# Side-chain changes in a nanobody against a DUF1902 protein

The target was a DUF1902 domain-containing protein from the Pseudomonas aeruginosa group.

Target sequence: MATFTVIEVDYDVGVCKVCIDLPNGGQDIIPIDPYSICASDDATEAQIRDAIAQLVEARLYQLFPPPAPRPQALLDMIGKSYSSGA

Starting nanobody, numbered sequentially along the chain: EVQLQASGGGLVQAGGSLRLSCAASGSIDFIPMMAWYRQSPGKERELVAKSISVRTDYADSVKGRFTISNDAAKNTVDLQMNSLKPEDTAVYYCNAKVLVRSGIDFERYDVWGQGTQVTVSS

The two are predicted to dock like this:
């Protein structure tokens, strides 16, 4: 999994910046809405970490998507006829 | 370049309603804040309402009468103005804080739209 660091929090503007150490050795910064990360002022560091981690994983999926699926089953359908609605 | 386009102003009788709309366009990566300001002749521009994510803030003089709402998918912010008074007569300006990617980081910009006149007659 990737390492991330919170590098800026500005509640007055509504920006949180997180720096992600990428698997390829590079870095990427994502802006986050700090008000979307937790439900209350009582949120723990662990709760906030887990919320940010979900956003980091989503960003990594965008940057390093898995290969598009190419199921053999679709190839096996070539030339076969089907009815819609069944 | 980021641009803001405001619309919806006009002339209305006291007690009436207007809805202002502001749309952001251009190369935008993140808009954390959108706001409405107003300026009457001879006065300083003043904050009317601002929207930061799910949080809203209003000038005391408009609380209970004005409602700010945003649509992050469309990069728009609206101001619903009810129970209008002659004192609400002003030029209304849309404002946004925007982030635009620059390298691996982001630059912040403070962007203003052109004003739209609201006139409330007694």
């Amino acid at each position: 999994m990737a390492t991330f660091t919170v590098i800026e929090v500005d509640y007055d503007v509504g920006v949180c910046k997180v720096c992600i150490d990428l698997p390829n050795g590079g870095q990427d910064i994502i802006p986050i809405d700090p008000y979307s990360i937790c439900a209350s002022d009582d949120a723990t560091e662990a709760q906030i970490r887990d919320a940010i981690a979900q956003l980091v994983e989503a960003r990594l999926y965008q940057l390093f998507p898995p290969p598009a699926p190419r199921p053999q089953a679709l190839l096996d359908m070539i030339g076969k006829s089907y009815s819609s609605g069944a | 370049e980021v641009q803001l386009q405001a619309s919806g102003g006009g002339l209305v009788q006291a007690g009436g309603s207007l809805r202002l709309s502001c749309a952001a366009s251009g190369s935008i990566d993140f808009i954390p804040m959108m706001a409405w300001y107003r300026q009457s002749p001879g006065k300083e521009r003043e904050l009317v309402a601002k929207s930061i994510s799910v949080r809203t803030d209003y000038a005391d003089s408009v609380k209970g009468r004005f409602t700010i709402s945003n649509d992050a998918a469309k990069n728009t912010v609206d101001l619903q103005m009810n129970s209008l008074k002659p004192e609400d007569t002003a030029v209304y300006y849309c404002n946004a804080k925007v982030l635009v990617r620059s390298g691996i980081d982001f630059e912040r910009y403070d962007v203003w739209g052109q004003g739209t006149q609201v006139t409330v007659s007694s």

All structures and binding changes here were predicted by a computational model, and none was measured.

## 1. I104D and D105Y

The first mutant modeled carried I104D and D105Y in CDR3, and it appeared to impair binding severely. In the parent, Ile104 lay against target Ile29, their backbones hydrogen-bonded, and Asp105 formed a salt bridge with target Lys17. The mutant could not be placed reliably. Putting a charge beside a hydrophobic residue and removing an ion pair were both plausible costs.

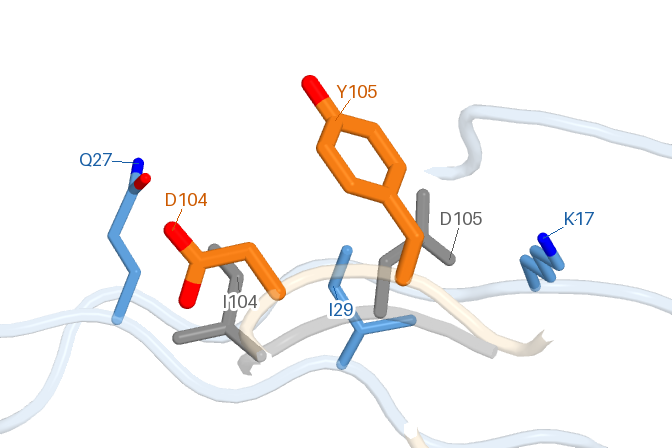
I104D and D105Y overlaid on the parent's pose near target Lys17, Gln27 and Ile29, with old side chains gray, new ones orange and target residues blue. Only one of the repeated predictions is pictured each time, with dashes for its possible hydrogen bonds; the text follows the consensus of the predictions, so the two can differ.

## 2. F30L and D105G

When F30L and D105G were made, predicted recognition of the target deteriorated sharply. The parent's Phe30, in CDR1, covered target Val15, Pro31 and Asp33. Leucine offered less surface, and glycine could not pair with target Lys17. No dependable pose emerged to show which mattered more.

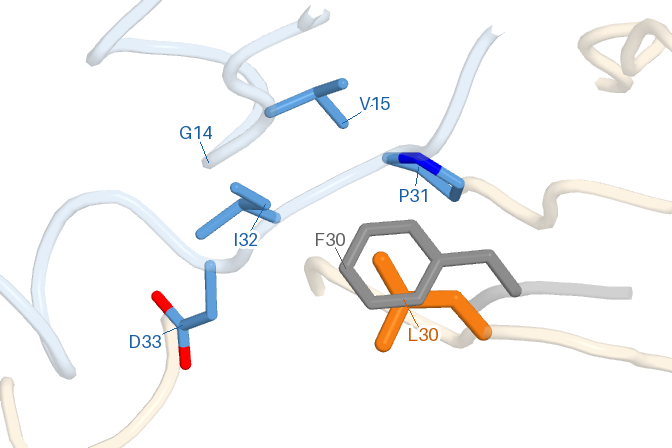
F30L beside target Val15, Pro31 and Asp33.

## 3. F30W and P32W

The modeled interaction of the F30W and P32W mutant lost much strength against the parent. The binder's Pro32 had rested on target Val13, Gly14 and Val15, near the patch under Phe30. Two bulky indole rings may have crowded this area, although the mutant's placement was too uncertain to tell.

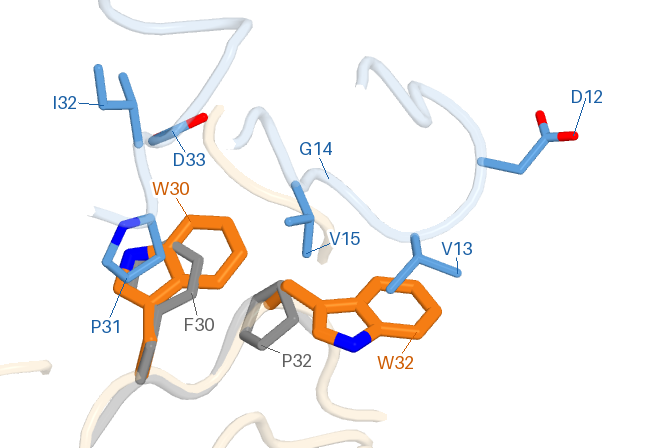
F30W and P32W overlaid on the parent's pose near target Val13, Val15 and Pro31.

## 4. P32N and D105S

What P32N and D105S did to predicted binding was reduce it greatly, leaving no trustworthy pose. Asparagine brought a polar amide to where the binder's proline had met the target's valines. Serine, though able to hydrogen-bond, lacked the charge that had attracted target Lys17.

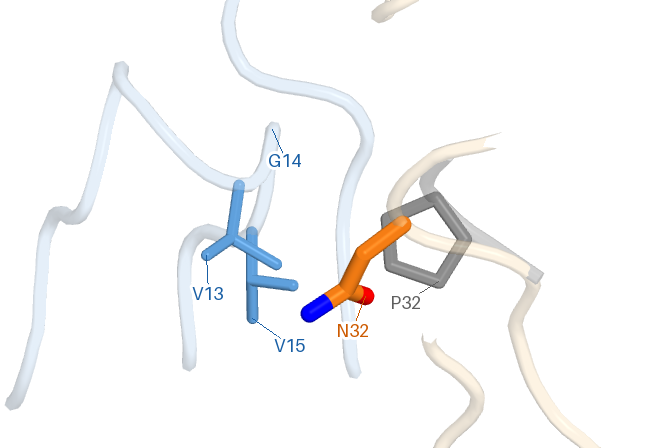
P32N overlaid on the parent's pose beside target Val13, Gly14 and Val15.

## 5. R101I and D105P

Once R101I and D105P were introduced, the nanobody was predicted to be a far weaker binder. Its Arg101, in CDR3, had formed a salt bridge with target Asp28 and a hydrogen bond to the target's Ile29 backbone, despite the like charge of target Arg59 nearby. No convincing complex resulted, perhaps because the mutant gave up ion pairs at both positions while proline constrained the loop.

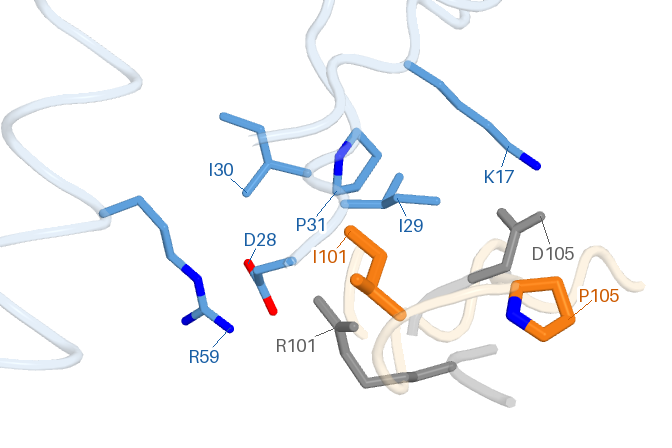
R101I and D105P overlaid on the parent's pose near target Lys17, Asp28, Ile29 and Arg59.

## 6. P32L and S53Y

Modeled next were P32L and S53Y, which appeared to impair binding heavily. The parent's Ser53, in CDR2, hydrogen-bonded to target Asp33 and touched target Tyr35. Both replacements were larger and may not have fitted, but the model found no reliable arrangement to inspect.

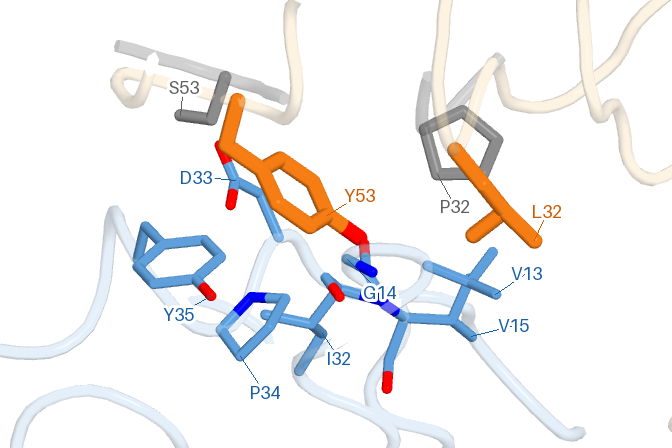
S53Y and P32L overlaid on the parent's pose near target Val13, Val15, Asp33 and Tyr35.

## 7. R101E and R108W

With R101E and R108W, computed recognition deteriorated drastically and the pose became uncertain. The parent's CDR3 Arg108 formed salt bridges with target Glu8 and Asp10, which tryptophan could not do. Glutamate at 101 might have suited target Arg59, but would have been expected to repel target Asp28.

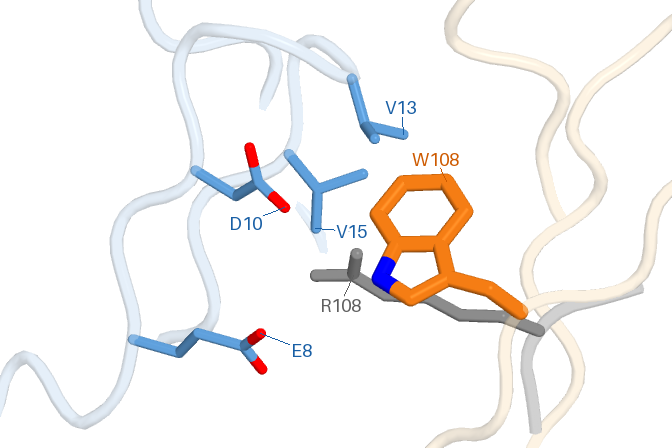
R108W overlaid on the parent's pose beside target Glu8 and Asp10.

## 8. I52N and F106I

The I52N and F106I mutant's predicted interaction fell far below the parent's, with no credible pose. In CDR2, Ile52 had leaned on target Tyr35. In CDR3, Phe106 had lain over target Ile29 and Pro31, its backbone hydrogen-bonding to target Lys17. Losing a nonpolar side chain and a flat ring probably spoiled this packing.

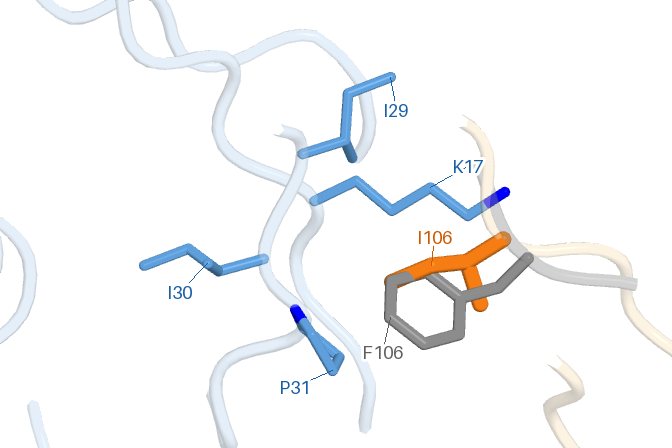
F106I beside target Lys17, Ile29 and Pro31.

## 9. I52V and F106Y

What I52V and F106Y did to predicted binding was improve it. The binder's Val52 still met target Tyr35, and Tyr106 kept the contacts of the phenylalanine. Elsewhere, its Arg108 settled against target Asp10, while its Pro32 and Leu99 lost touch with target Val15. These shifts did not clearly explain the gain. This mutant became the parent.

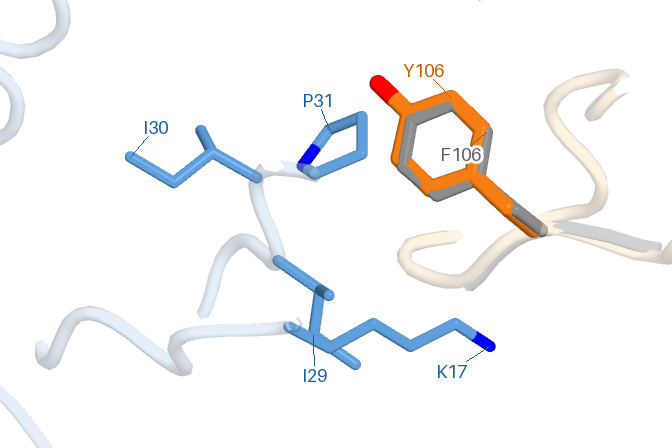
F106Y beside target Lys17, Ile29 and Pro31.

## 10. P32I and S53M

Once P32I and S53M were introduced, the nanobody became a much weaker binder in the model, without a dependable pose. Isoleucine added bulk where the parent's Pro32 met target Val13 and Gly14, and methionine removed the hydroxyl that had bonded to target Asp33. As in mutant 6, these positions may have had little spare room.

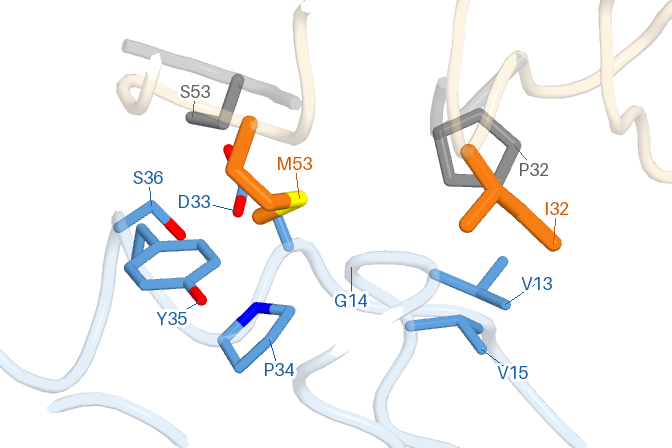
S53M and P32I overlaid on the parent's pose near target Val13, Gly14, Asp33 and Tyr35.

## 11. F30Y and P32G

The next changes modeled were F30Y and P32G, and they appeared to enhance binding. The binder's Tyr30 kept the ring's contacts with target Val15 and Pro31, extended them to Gly14 and Ile32, and hydrogen-bonded to the target backbone at Gly14 and Asp33. Its Gly32 only grazed target Val13.

New hydrogen bonds also joined the backbones of binder Met33 and target Val13, and linked binder Tyr106 to the target's Ile29 backbone. Tyrosine's hydroxyl and glycine's flexibility may together have allowed a closer fit, but neither was tested alone. Both were carried forward.

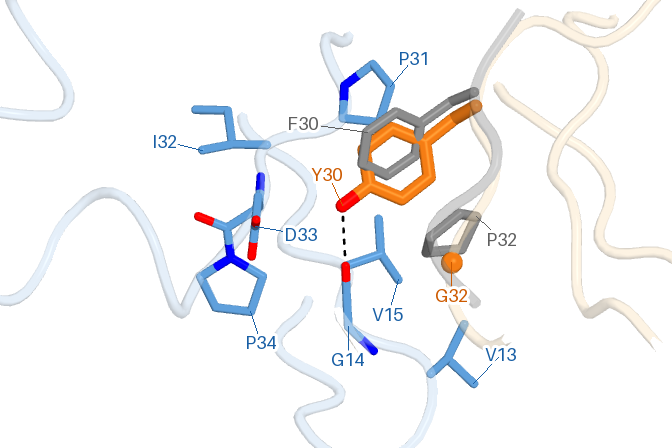
F30Y and P32G beside target Val13, Gly14, Val15, Pro31 and Asp33.

## 12. Y30I and I104V

When Y30I and I104V were made, predicted recognition deteriorated steeply. The binder's Ile30 reached only target Pro31 and lost tyrosine's hydrogen bonds. Its Val104 merely brushed target Gln27, Asp28 and Ile29, whereas isoleucine had fitted against Gln27 and Ile29 and bonded to the latter's backbone.

The recently gained hydrogen bonds from binder Met33 and Tyr106 also vanished. New contacts, from binder Val52 to target Asp12 and binder Leu99 to target Val15, evidently did not compensate.

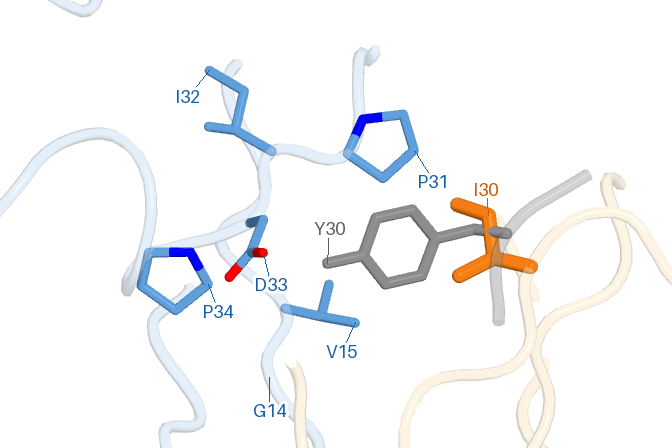
Y30I beside target Gly14, Val15, Pro31 and Asp33.

## 13. R101Y and D105Y

The computed interaction of the R101Y and D105Y mutant lost a great deal of strength, and its position was unresolved. Neutral rings replaced the charged partners of target Asp28 and Lys17. Like mutant 5, this suggested that at least one of those salt bridges mattered.

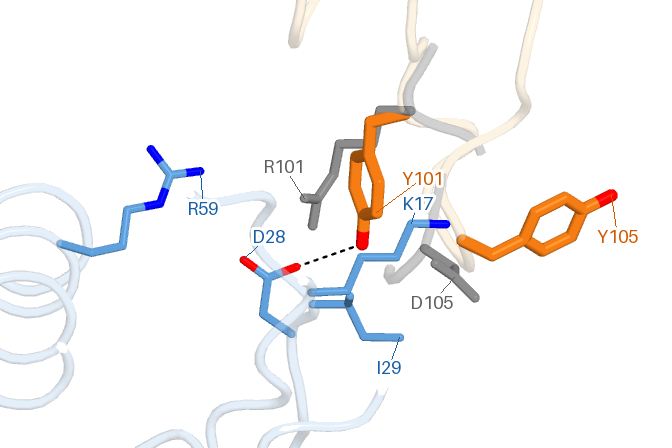
R101Y and D105Y near target Lys17, Asp28, Ile29 and Arg59.

## 14. S53G and I104V

What S53G and I104V did to predicted binding was reduce it. The binder's Gly53 lost serine's hydrogen bond to target Asp33 and its contact with target Tyr35. Its Val104 touched target Asp28 and Ile29, but again lacked the backbone hydrogen bond. The loss was milder than in mutant 12, which shared I104V, suggesting that Y30I had cost more than S53G.

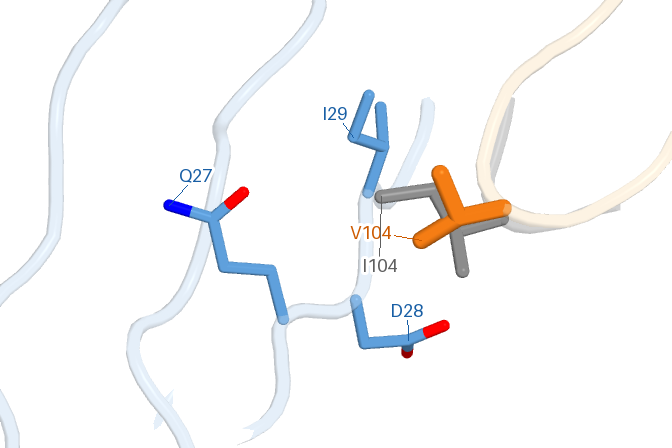
I104V beside target Gln27, Asp28 and Ile29.

## 15. Y30N and Y106R

Once Y30N and Y106R were introduced, the nanobody was expected to bind far more weakly, and it could not be positioned with confidence. Both parent tyrosines had combined ring contact with target Pro31 and hydrogen bonds to the target backbone. The replacements could hydrogen-bond but had no aromatic ring, and arginine may also have been repelled by target Lys17.

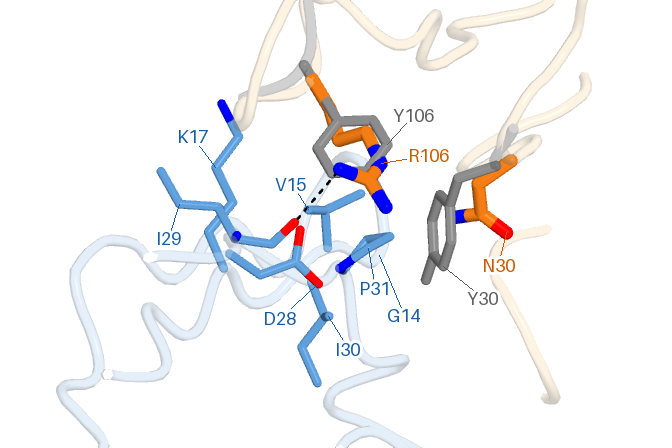
Y106R and Y30N near target Val15, Lys17, Ile29 and Pro31.

## 16. M33R and K97V

Modeled here were M33R in CDR1 and K97V at the base of CDR3, and they appeared to enhance binding. The binder's Arg33 kept methionine's backbone hydrogen bond with target Val13, and Val97 touched that same valine, as lysine had. Binder Val52 gained contact with target Asp12, while Arg108 lost its close packing with target Asp10 but kept the salt bridge.

Valine may have suited its nonpolar neighbor, and arginine the acidic surroundings, but no new salt bridge appeared and the contacts left the gain largely unexplained. Both changes were kept.

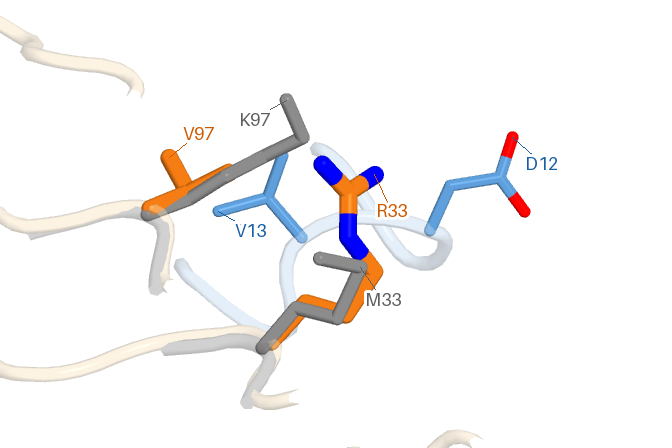
M33R and K97V beside target Asp12 and Val13.

## The final design

Mutant 16 was the best overall, carrying F30Y, P32G, M33R, I52V, K97V and F106Y. It was predicted to bind far better than the starting nanobody, with a confidently modeled interface.

Final sequence: EVQLQASGGGLVQAGGSLRLSCAASGSIDYIGRMAWYRQSPGKERELVAKSVSVRTDYADSVKGRFTISNDAAKNTVDLQMNSLKPEDTAVYYCNAVVLVRSGIDYERYDVWGQGTQVTVSS

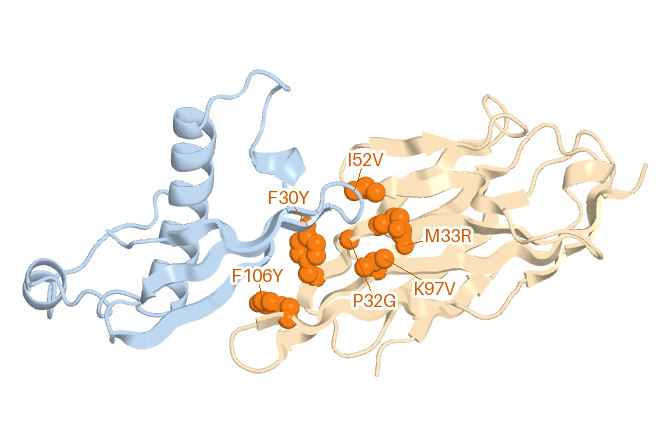
The final complex, with the target pale blue, the binder pale orange and side chains that differ from the start as orange spheres.

## What the target wanted

Because changes came in pairs, preferences at single positions remained inferences. The predictions favored tyrosines at binder positions 30 and 106, with rings against the target's nonpolar Val15, Ile29 and Pro31 and hydrogen bonds to its backbone. They also favored keeping complementary charges: binder Arg101 with target Asp28, Asp105 with target Lys17, and Arg108 with target Glu8 and Asp10.

Around target Val13, the preferred binder combination was flexible Gly32, backbone-bonded Arg33 and nonpolar Val97. Binder Ile104 suited target Ile29, and small, polar Ser53 suited target Asp33, while the binder's Val52 and Arg55 rested against target Tyr35.

The predictions argued against non-aromatic residues at binder positions 30 and 106, larger side chains at 32 and 53, shortening Ile104, and removing the salt bridges. Every mutant containing such a change was predicted to bind worse than its parent.